The binder covers a largely helical surface of methylated-DNA--protein-cysteine methyltransferase from Thermoprotei. Acidic side chains line the N-terminal part of this surface, beside a patch of aromatic and aliphatic residues that extends to the C-terminus of the target. The binder is a 79-residue minibinder.

Target sequence: MDEEILYDVLEFIPMGYVTTYKALGKFLGINQRKVAYLLKNNKNPIIVPCHRVVMSNGELGGYTPYGKNFKKSLLESEGVKIVNGKVDKKCIIEDLSLLEKFY

Starting binder sequence: NKNIFSPERMKIRLERVDRKLSEKLGSEEETKKVFKKAGFTDEEVEKIRQGNFSPSEHAKFMKKLAKLLILLVKILASQ

Co-folded model of the target and the binder:
Amino acid sequence: MDEEILYDVLEFIPMGYVTTYKALGKFLGINQRKVAYLLKNNKNPIIVPCHRVVMSNGELGGYTPYGKNFKKSLLESEGVKIVNGKVDKKCIIEDLSLLEKFY
Amino acid sequence: NKNIFSPERMKIRLERVDRKLSEKLGSEEETKKVFKKAGFTDEEVEKIRQGNFSPSEHAKFMKKLAKLLILLVKILASQ
Repeated sequence: MDEEILYDVLEFIPMGYVTTYKALGKFLGINQRKVAYLLKNNKNPIIVPCHRVVMSNGELGGYTPYGKNFKKSLLESEGVKIVNGKVDKKCIIEDLSLLEKFY
Repeated sequence: NKNIFSPERMKIRLERVDRKLSEKLGSEEETKKVFKKAGFTDEEVEKIRQGNFSPSEHAKFMKKLAKLLILLVKILASQ
């Protein structure tokens, strides 16, 4: 499993939704720390939407290089609902094997 | 709208998935079976390669391409 596959999966996370480090790790068969490392090293953050990856409890986590506040603003502009610093559960895709159902 | 790829981006993604499936499966026949399982006809694949399809076809192809990517990941993860 290589980083191109991770980035391809992220491109299919639709605007208005996010997924989690846990969901990505489970779907790709790699641990969550490797997912976080690959996302931190994303060299095309505008094209590859790593801002659509949050923690499983809905907390945003970091967003290198732009910061958490920018990540929040970007997600809200896309229609993601954030309440008390956590993404609304209905905006979170927890099982990526069901991704085509969002199309 | 939501996640509309340009025709060129759709072609690039389809060709990348085709290449990765072919590398893993080692068989054009087995790769075609996966494309069929995702719902693609040979004609639809050709429309994507040529970039010649309507907006309504574009939406349908996005769903099939998402399914194809899911199948690729499952195949890669099963090894």

All structures and binding effects described here are computed rather than measured. In the starting complex, binder helix 1 presents R9, R13, R16 and K20 to the target's acidic D2, E4, D8 and E11. Helix 4 lies across the target's F12, F27, L28 and Y103, while the binder's N-terminal loop reaches target residues E11 to P14. Each variant is made from, and compared with, the best design so far, called the incumbent.

Against the incumbent, the T31->V variant ties on predicted affinity and is not retained. Position 31 lies in binder helix 2, where neither threonine nor the similarly sized valine keeps a contact with the target.

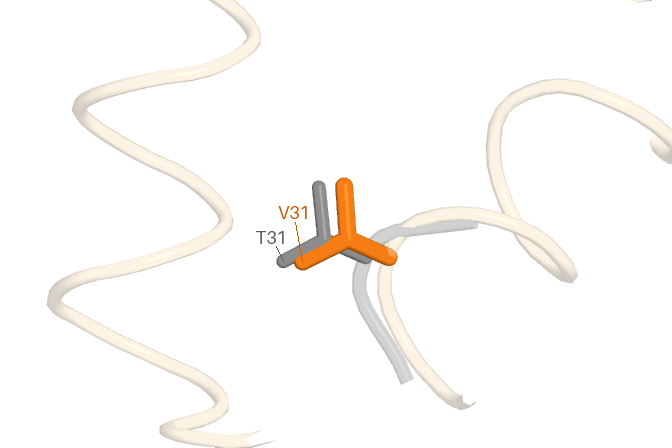
T31->V, with the old side chain in gray and the new in orange; target residues, blue in close-ups, are too distant to appear here. Dashes in these pictures mark polar contacts in a single prediction; a bond that most other predictions lack is treated as absent in the text.

Computed binding for N1->S is about level with the incumbent, which stays. The binder's first residue has no stable partner in either form. Binder I70 loses its contact with target E100, apparently at little cost.

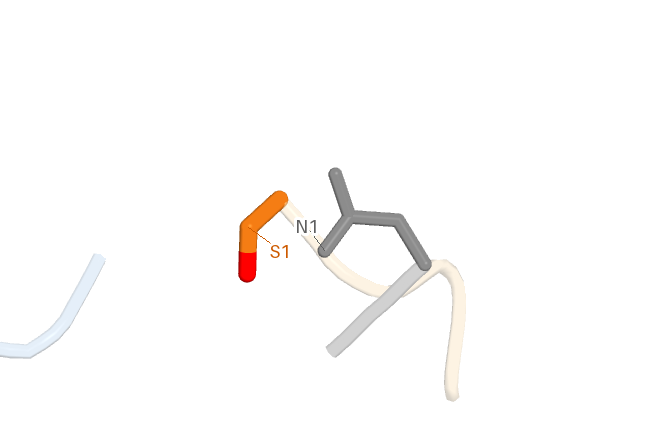
N1->S, with the old binder superposed on the new pose and no target residue near enough to draw.

The predicted effect of L69->S on affinity is strongly detrimental. From helix 4, leucine rests against the target's D8, V9 and F12, whereas serine reaches only F12. A short, polar side chain probably leaves this largely nonpolar site underfilled. Binder K63 also loses a hydrogen bond to the target's Y103 backbone, and new contacts between binder R13 and target D8 do not compensate.

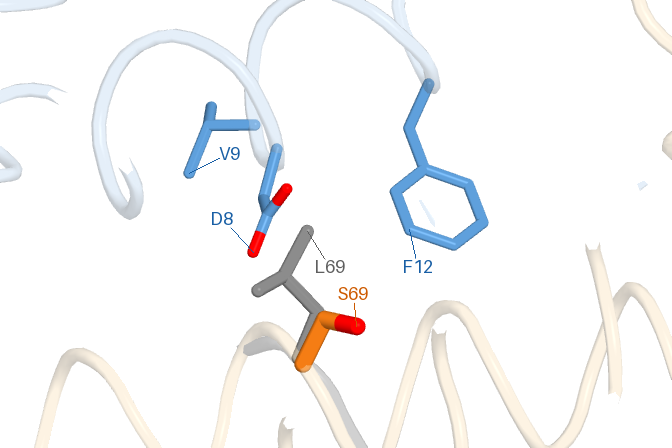
L69->S beside target residues D8, V9 and F12.

K63->R appears to have little effect on modelled binding, so lysine remains. This helix 4 lysine hydrogen bonds to the backbone of target E100 and Y103, while arginine lies against both residues without those bonds. The site seems to accommodate either long, basic side chain.

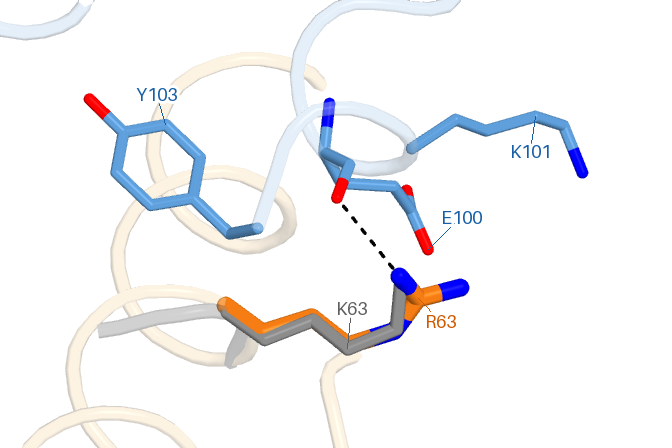
K63->R with the target's E100, K101 and Y103.

For N3->Y + K74->L, the predicted binding outcome is a loss. In the binder's loop, N3 hydrogen bonds to target Y103 and to the backbone of target E11 and I13. Tyrosine gives up these bonds and simply leans on P14 and Y103, and binder F5 loses its hold on target E11 and F12. In helix 4, K74 only grazes target S97, and leucine finds no lasting partner. The disturbed loop is a plausible cause, although the two replacements are not tested separately.

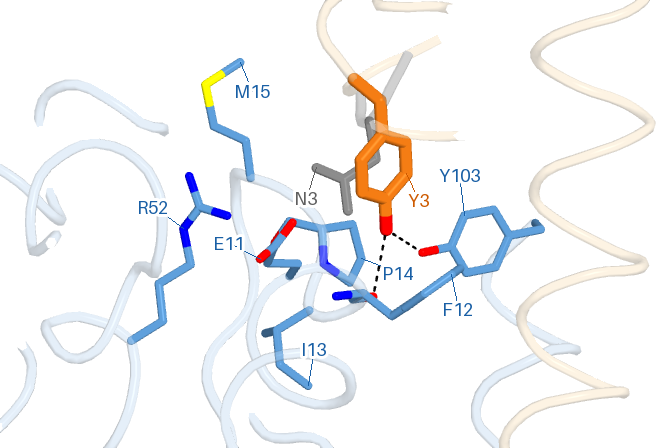
N3->Y among target residues E11 to M15, R52 and Y103.

Compared with the incumbent, the V73->I variant loses on predicted affinity. Both side chains touch the target's F27 and L28 from helix 4, but binder I70 loses target F27, and binder F5 loses target E11 and F12. The extra carbon may shift an already close fit, which a new salt bridge from binder R19 to target E4 does not offset.

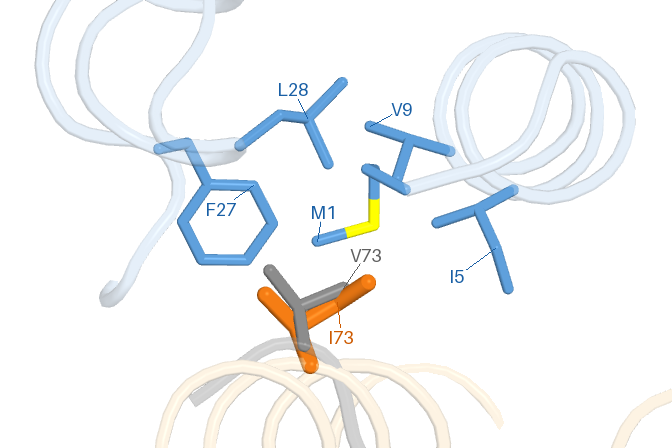
V73->I facing the target's M1, I5, V9, F27 and L28.

Modelling places I70->H below the incumbent. Isoleucine at this helix 4 position spans target F27, S97, L99 and E100, while histidine keeps only F27 and S97. A flat, polar ring is presumably a poorer match than a branched hydrocarbon for the space between F27 and L99. The starting design is still the incumbent.

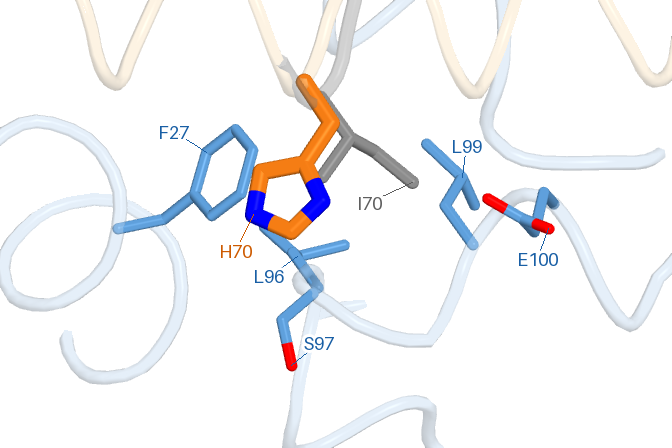
I70->H with target residues F27, L96, S97, L99 and E100.

The expected effect of K2->P + A77->K on affinity is beneficial, and this variant becomes the incumbent. In the binder's loop, K2 only brushes target M15, whereas proline settles against target F12, I13, P14 and Y103, and binder N1 now engages M15. Near the end of helix 4, A77 scarcely reaches target M1. Lysine lies along target F27 and L28 and hydrogen bonds to the backbone of K26 and F27, an arrangement suited to its hydrocarbon stem and charged tip. Either replacement or both may account for the gain, which comes despite the loss of binder F5's contacts and of the salt bridge from binder R13 to target D8.

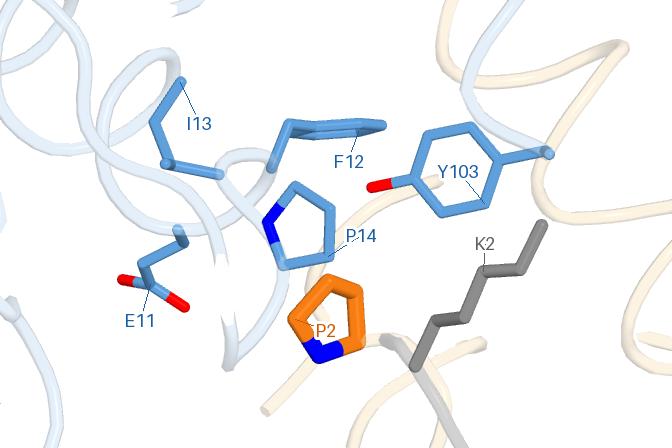
K2->P near target E11, F12, I13, P14 and Y103, with the old binder superposed on the new pose.

D18->E + D42->P appears to leave predicted binding about where it was, and neither replacement is kept. The positions lie in binder helices 1 and 3, and neither engages the target before or after. A new hydrogen bond from binder R13 to the target's E11 backbone brings no evident benefit.

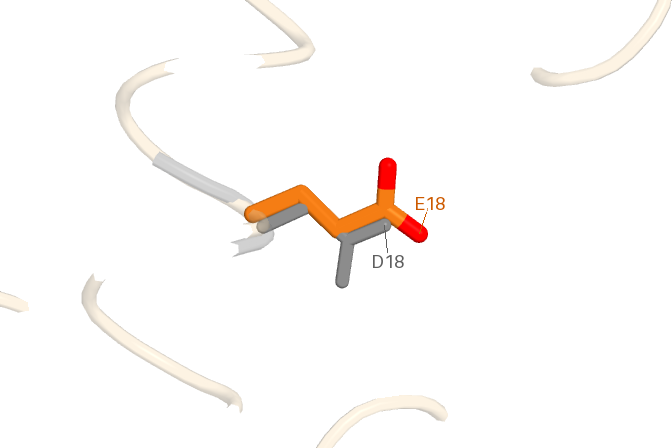
D18->E, with no target residue within drawing distance.

For R9->K, the computed binding outcome is a wash, and arginine stays. In helix 1, R9 forms a salt bridge with target E11 that lysine does not maintain. Binder R16 also loses its bridge to target D8, while binder N3 gains contacts with target P14 and M15. These changes may cancel, or the bridges may contribute little.

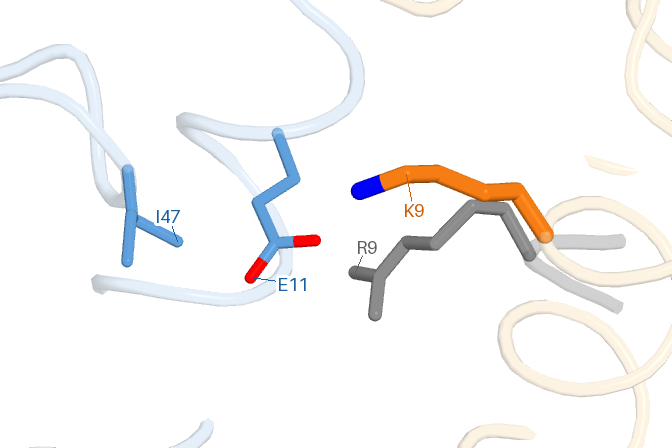
R9->K alongside the target's E11 and I47.

Against the incumbent, the R13->I variant wins on predicted affinity and is carried forward. In the starting design this helix 1 arginine pairs with target D8 and E11, but in the incumbent it only rests on F12. Isoleucine contacts both D8 and F12, plausibly covering the aromatic ring without holding a poorly paired charge beside it. The binder's loop also adjusts: F5 regains target E11 and F12, while P2 releases target F12 and I13.

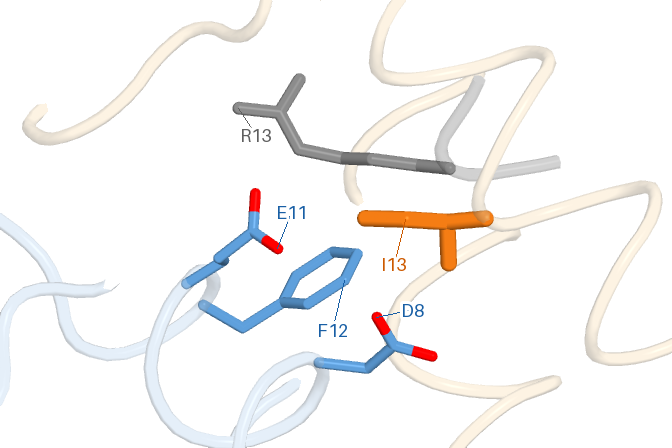
R13->I with target residues D8, E11 and F12.

Computed binding for K77->F falls below the incumbent. Phenylalanine touches target L28 and G29, but its side chain cannot donate the hydrogen bonds that lysine makes to the backbone of K26 and F27. Binder L76 also loses target M1. The result suggests that this edge of the site favors a flexible hydrogen bond donor over aromatic bulk, and lysine is retained.

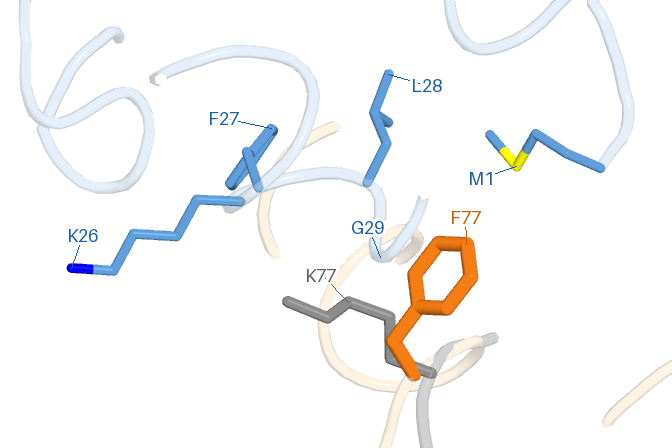
K77->F near the target's M1 and K26 to G29.

The effect of L69->N on affinity is predicted to be severely detrimental. Like serine, asparagine keeps target F12 but loses D8 and V9, and in this variant the salt bridges from binder R16 to target E4 and from binder K20 to target D2 also disappear. Because asparagine is closer to leucine in size, the two results together suggest that position 69 needs nonpolar character as well as volume.

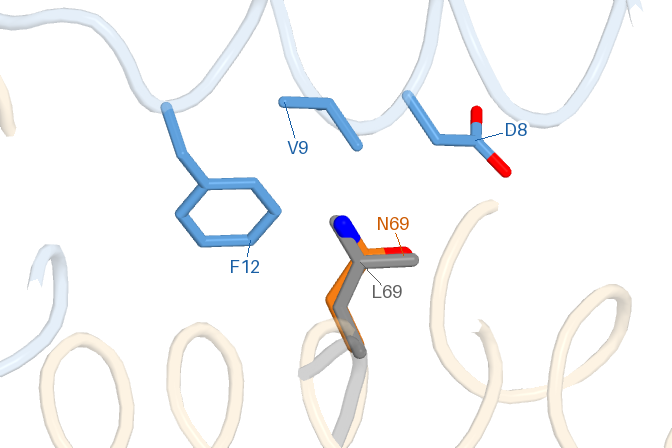
L69->N beside the target's D8, V9 and F12.

R16->K appears to impair modelled binding, so arginine remains. Both residues lie against target E4 and D8 from helix 1 and form salt bridges with them. Elsewhere, binder R9 loses target I47, while binder K63 and A66 gain contacts with target Y103. The contacts do not clearly explain the loss, although arginine's broader charged group may span the acidic pair better.

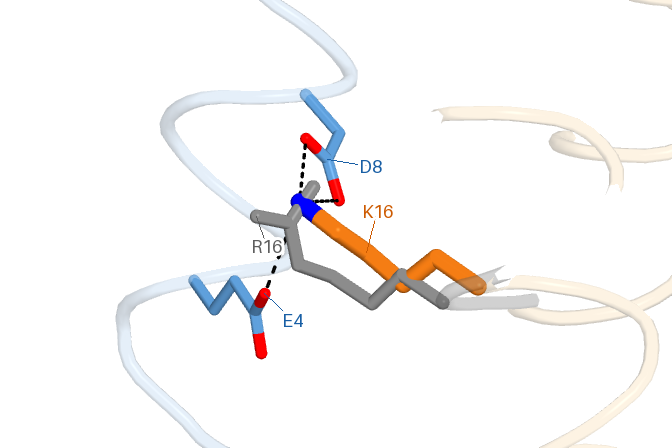
R16->K with target residues E4 and D8.

With the incumbent as the reference, the predicted binding outcome for N1->D is neutral, and the replacement is set aside. Neither residue holds on to the target from the tip of the binder's loop, and an added contact between binder P2 and target M15 makes no evident difference.

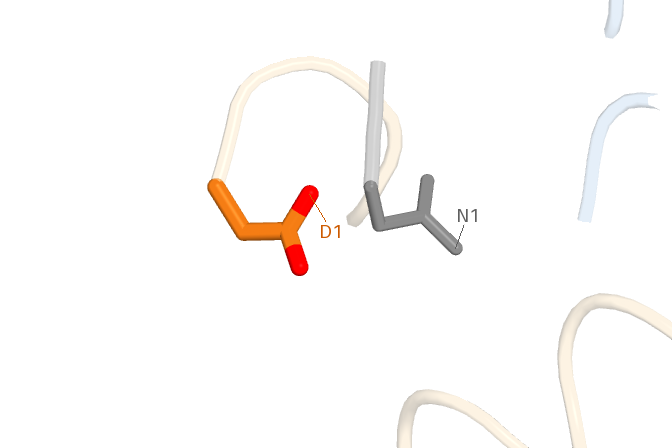
N1->D, with the old binder overlaid on the new pose and no target residue close enough to show.

The F5->L variant beats the incumbent on predicted affinity and takes its place. In the binder's loop, leucine touches the same target residues as phenylalanine, E11 and F12, and no contact changes elsewhere. The smaller side chain may fit more comfortably there, but the contacts alone do not account for the gain.

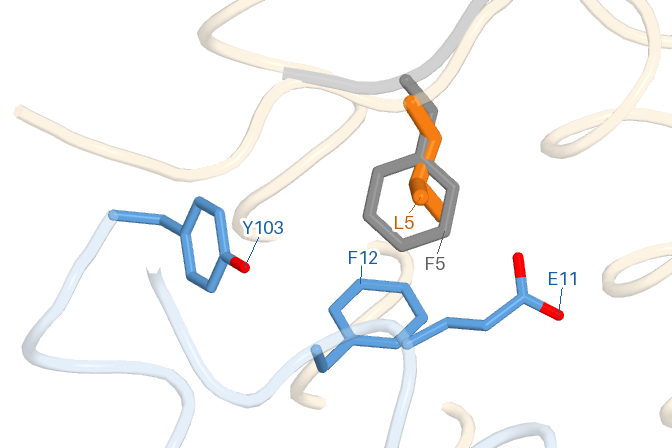
F5->L next to the target's E11, F12 and Y103.

Modelling of N1->S, now in this background, places it about level with the incumbent, so asparagine stays. Once more, neither side chain has a steady partner on the target, in keeping with a terminus that tolerates small polar residues.

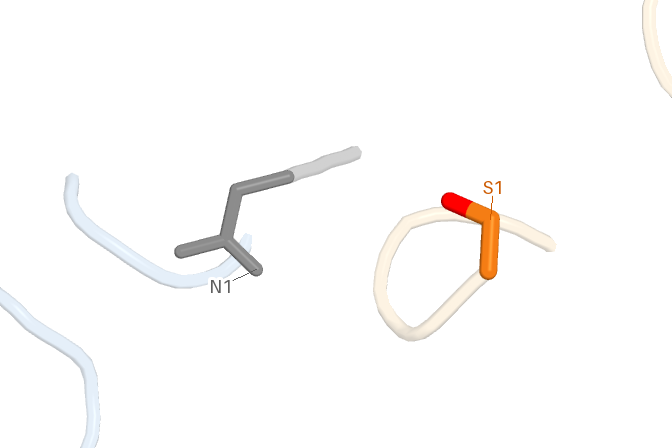
N1->S after superposition of the old binder on the new pose, with no target residue in range.

The predicted effect of R16->Y + L72->P on affinity is highly detrimental. In the incumbent, R16 pairs with target E4 and D8, and L72 in helix 4 rests on target I5. The variant cannot be placed reliably on the target, so its contacts are unknown. Tyrosine removes a complementary charge and proline is liable to distort the helix, but their separate contributions cannot be resolved.

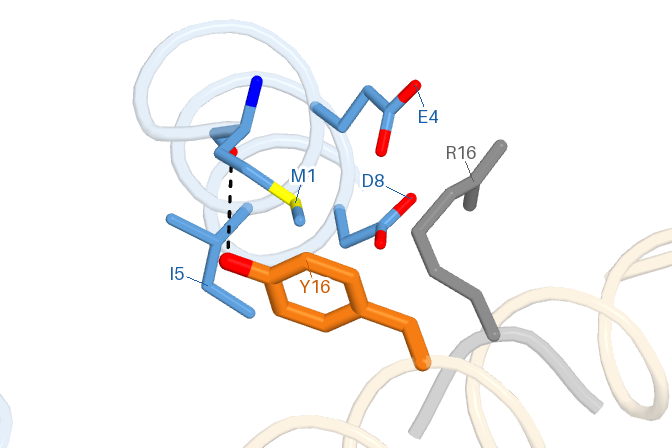
R16->Y with target residues M1, E4, I5 and D8.

The best design overall carries K2->P + F5->L + R13->I + A77->K. Its predicted binding is far better than that of the starting design, and its interface is modelled with confidence.

Final binder sequence: NPNILSPERMKIILERVDRKLSEKLGSEEETKKVFKKAGFTDEEVEKIRQGNFSPSEHAKFMKKLAKLLILLVKILKSQ

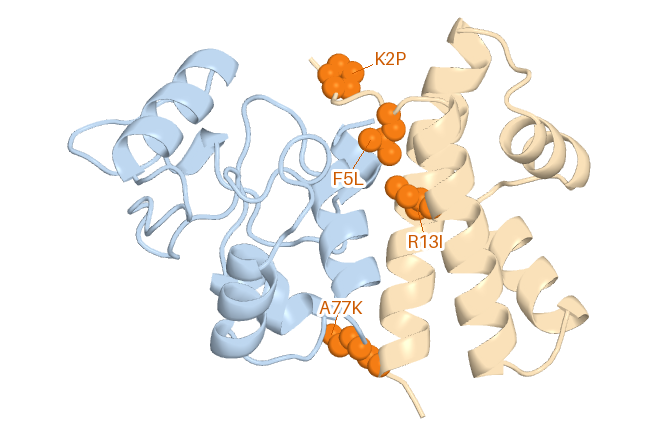
The whole final complex, with the target in pale blue, the binder in pale orange and the side chains that differ from the start as orange spheres.

For this target, the predictions favor a closely fitted nonpolar center with charged and hydrogen bonding residues at its edges. Binder L5, I13, M62, L65, A66 and L69 surround the target's F12, while I70 and V73 extend the contact to its F27, L28 and L99. Where alternatives are tested in this center, aliphatic side chains of a particular shape are preferred: leucine at 5 and 69, isoleucine at 13 and 70, and valine rather than the larger isoleucine at 73.

At the edges, the predictions favor arginine at binder position 16, facing target E4 and D8 and accompanied by salt bridges from binder R19 and K20. They also favor side chains that can hydrogen bond to the target's backbone, namely lysine at 77 and, less certainly, asparagine at 3. Binder P2 is retained, but its own contribution is unresolved and it has no steady contact in the final complex. Positions 1, 9, 18, 31, 42 and 63 tolerate the replacements tried. The changes to avoid, on these predictions, are polar residues at 70 and especially 69, lysine at 16, phenylalanine at 77, and probably tyrosine at 3 or 16 and proline within helix 4.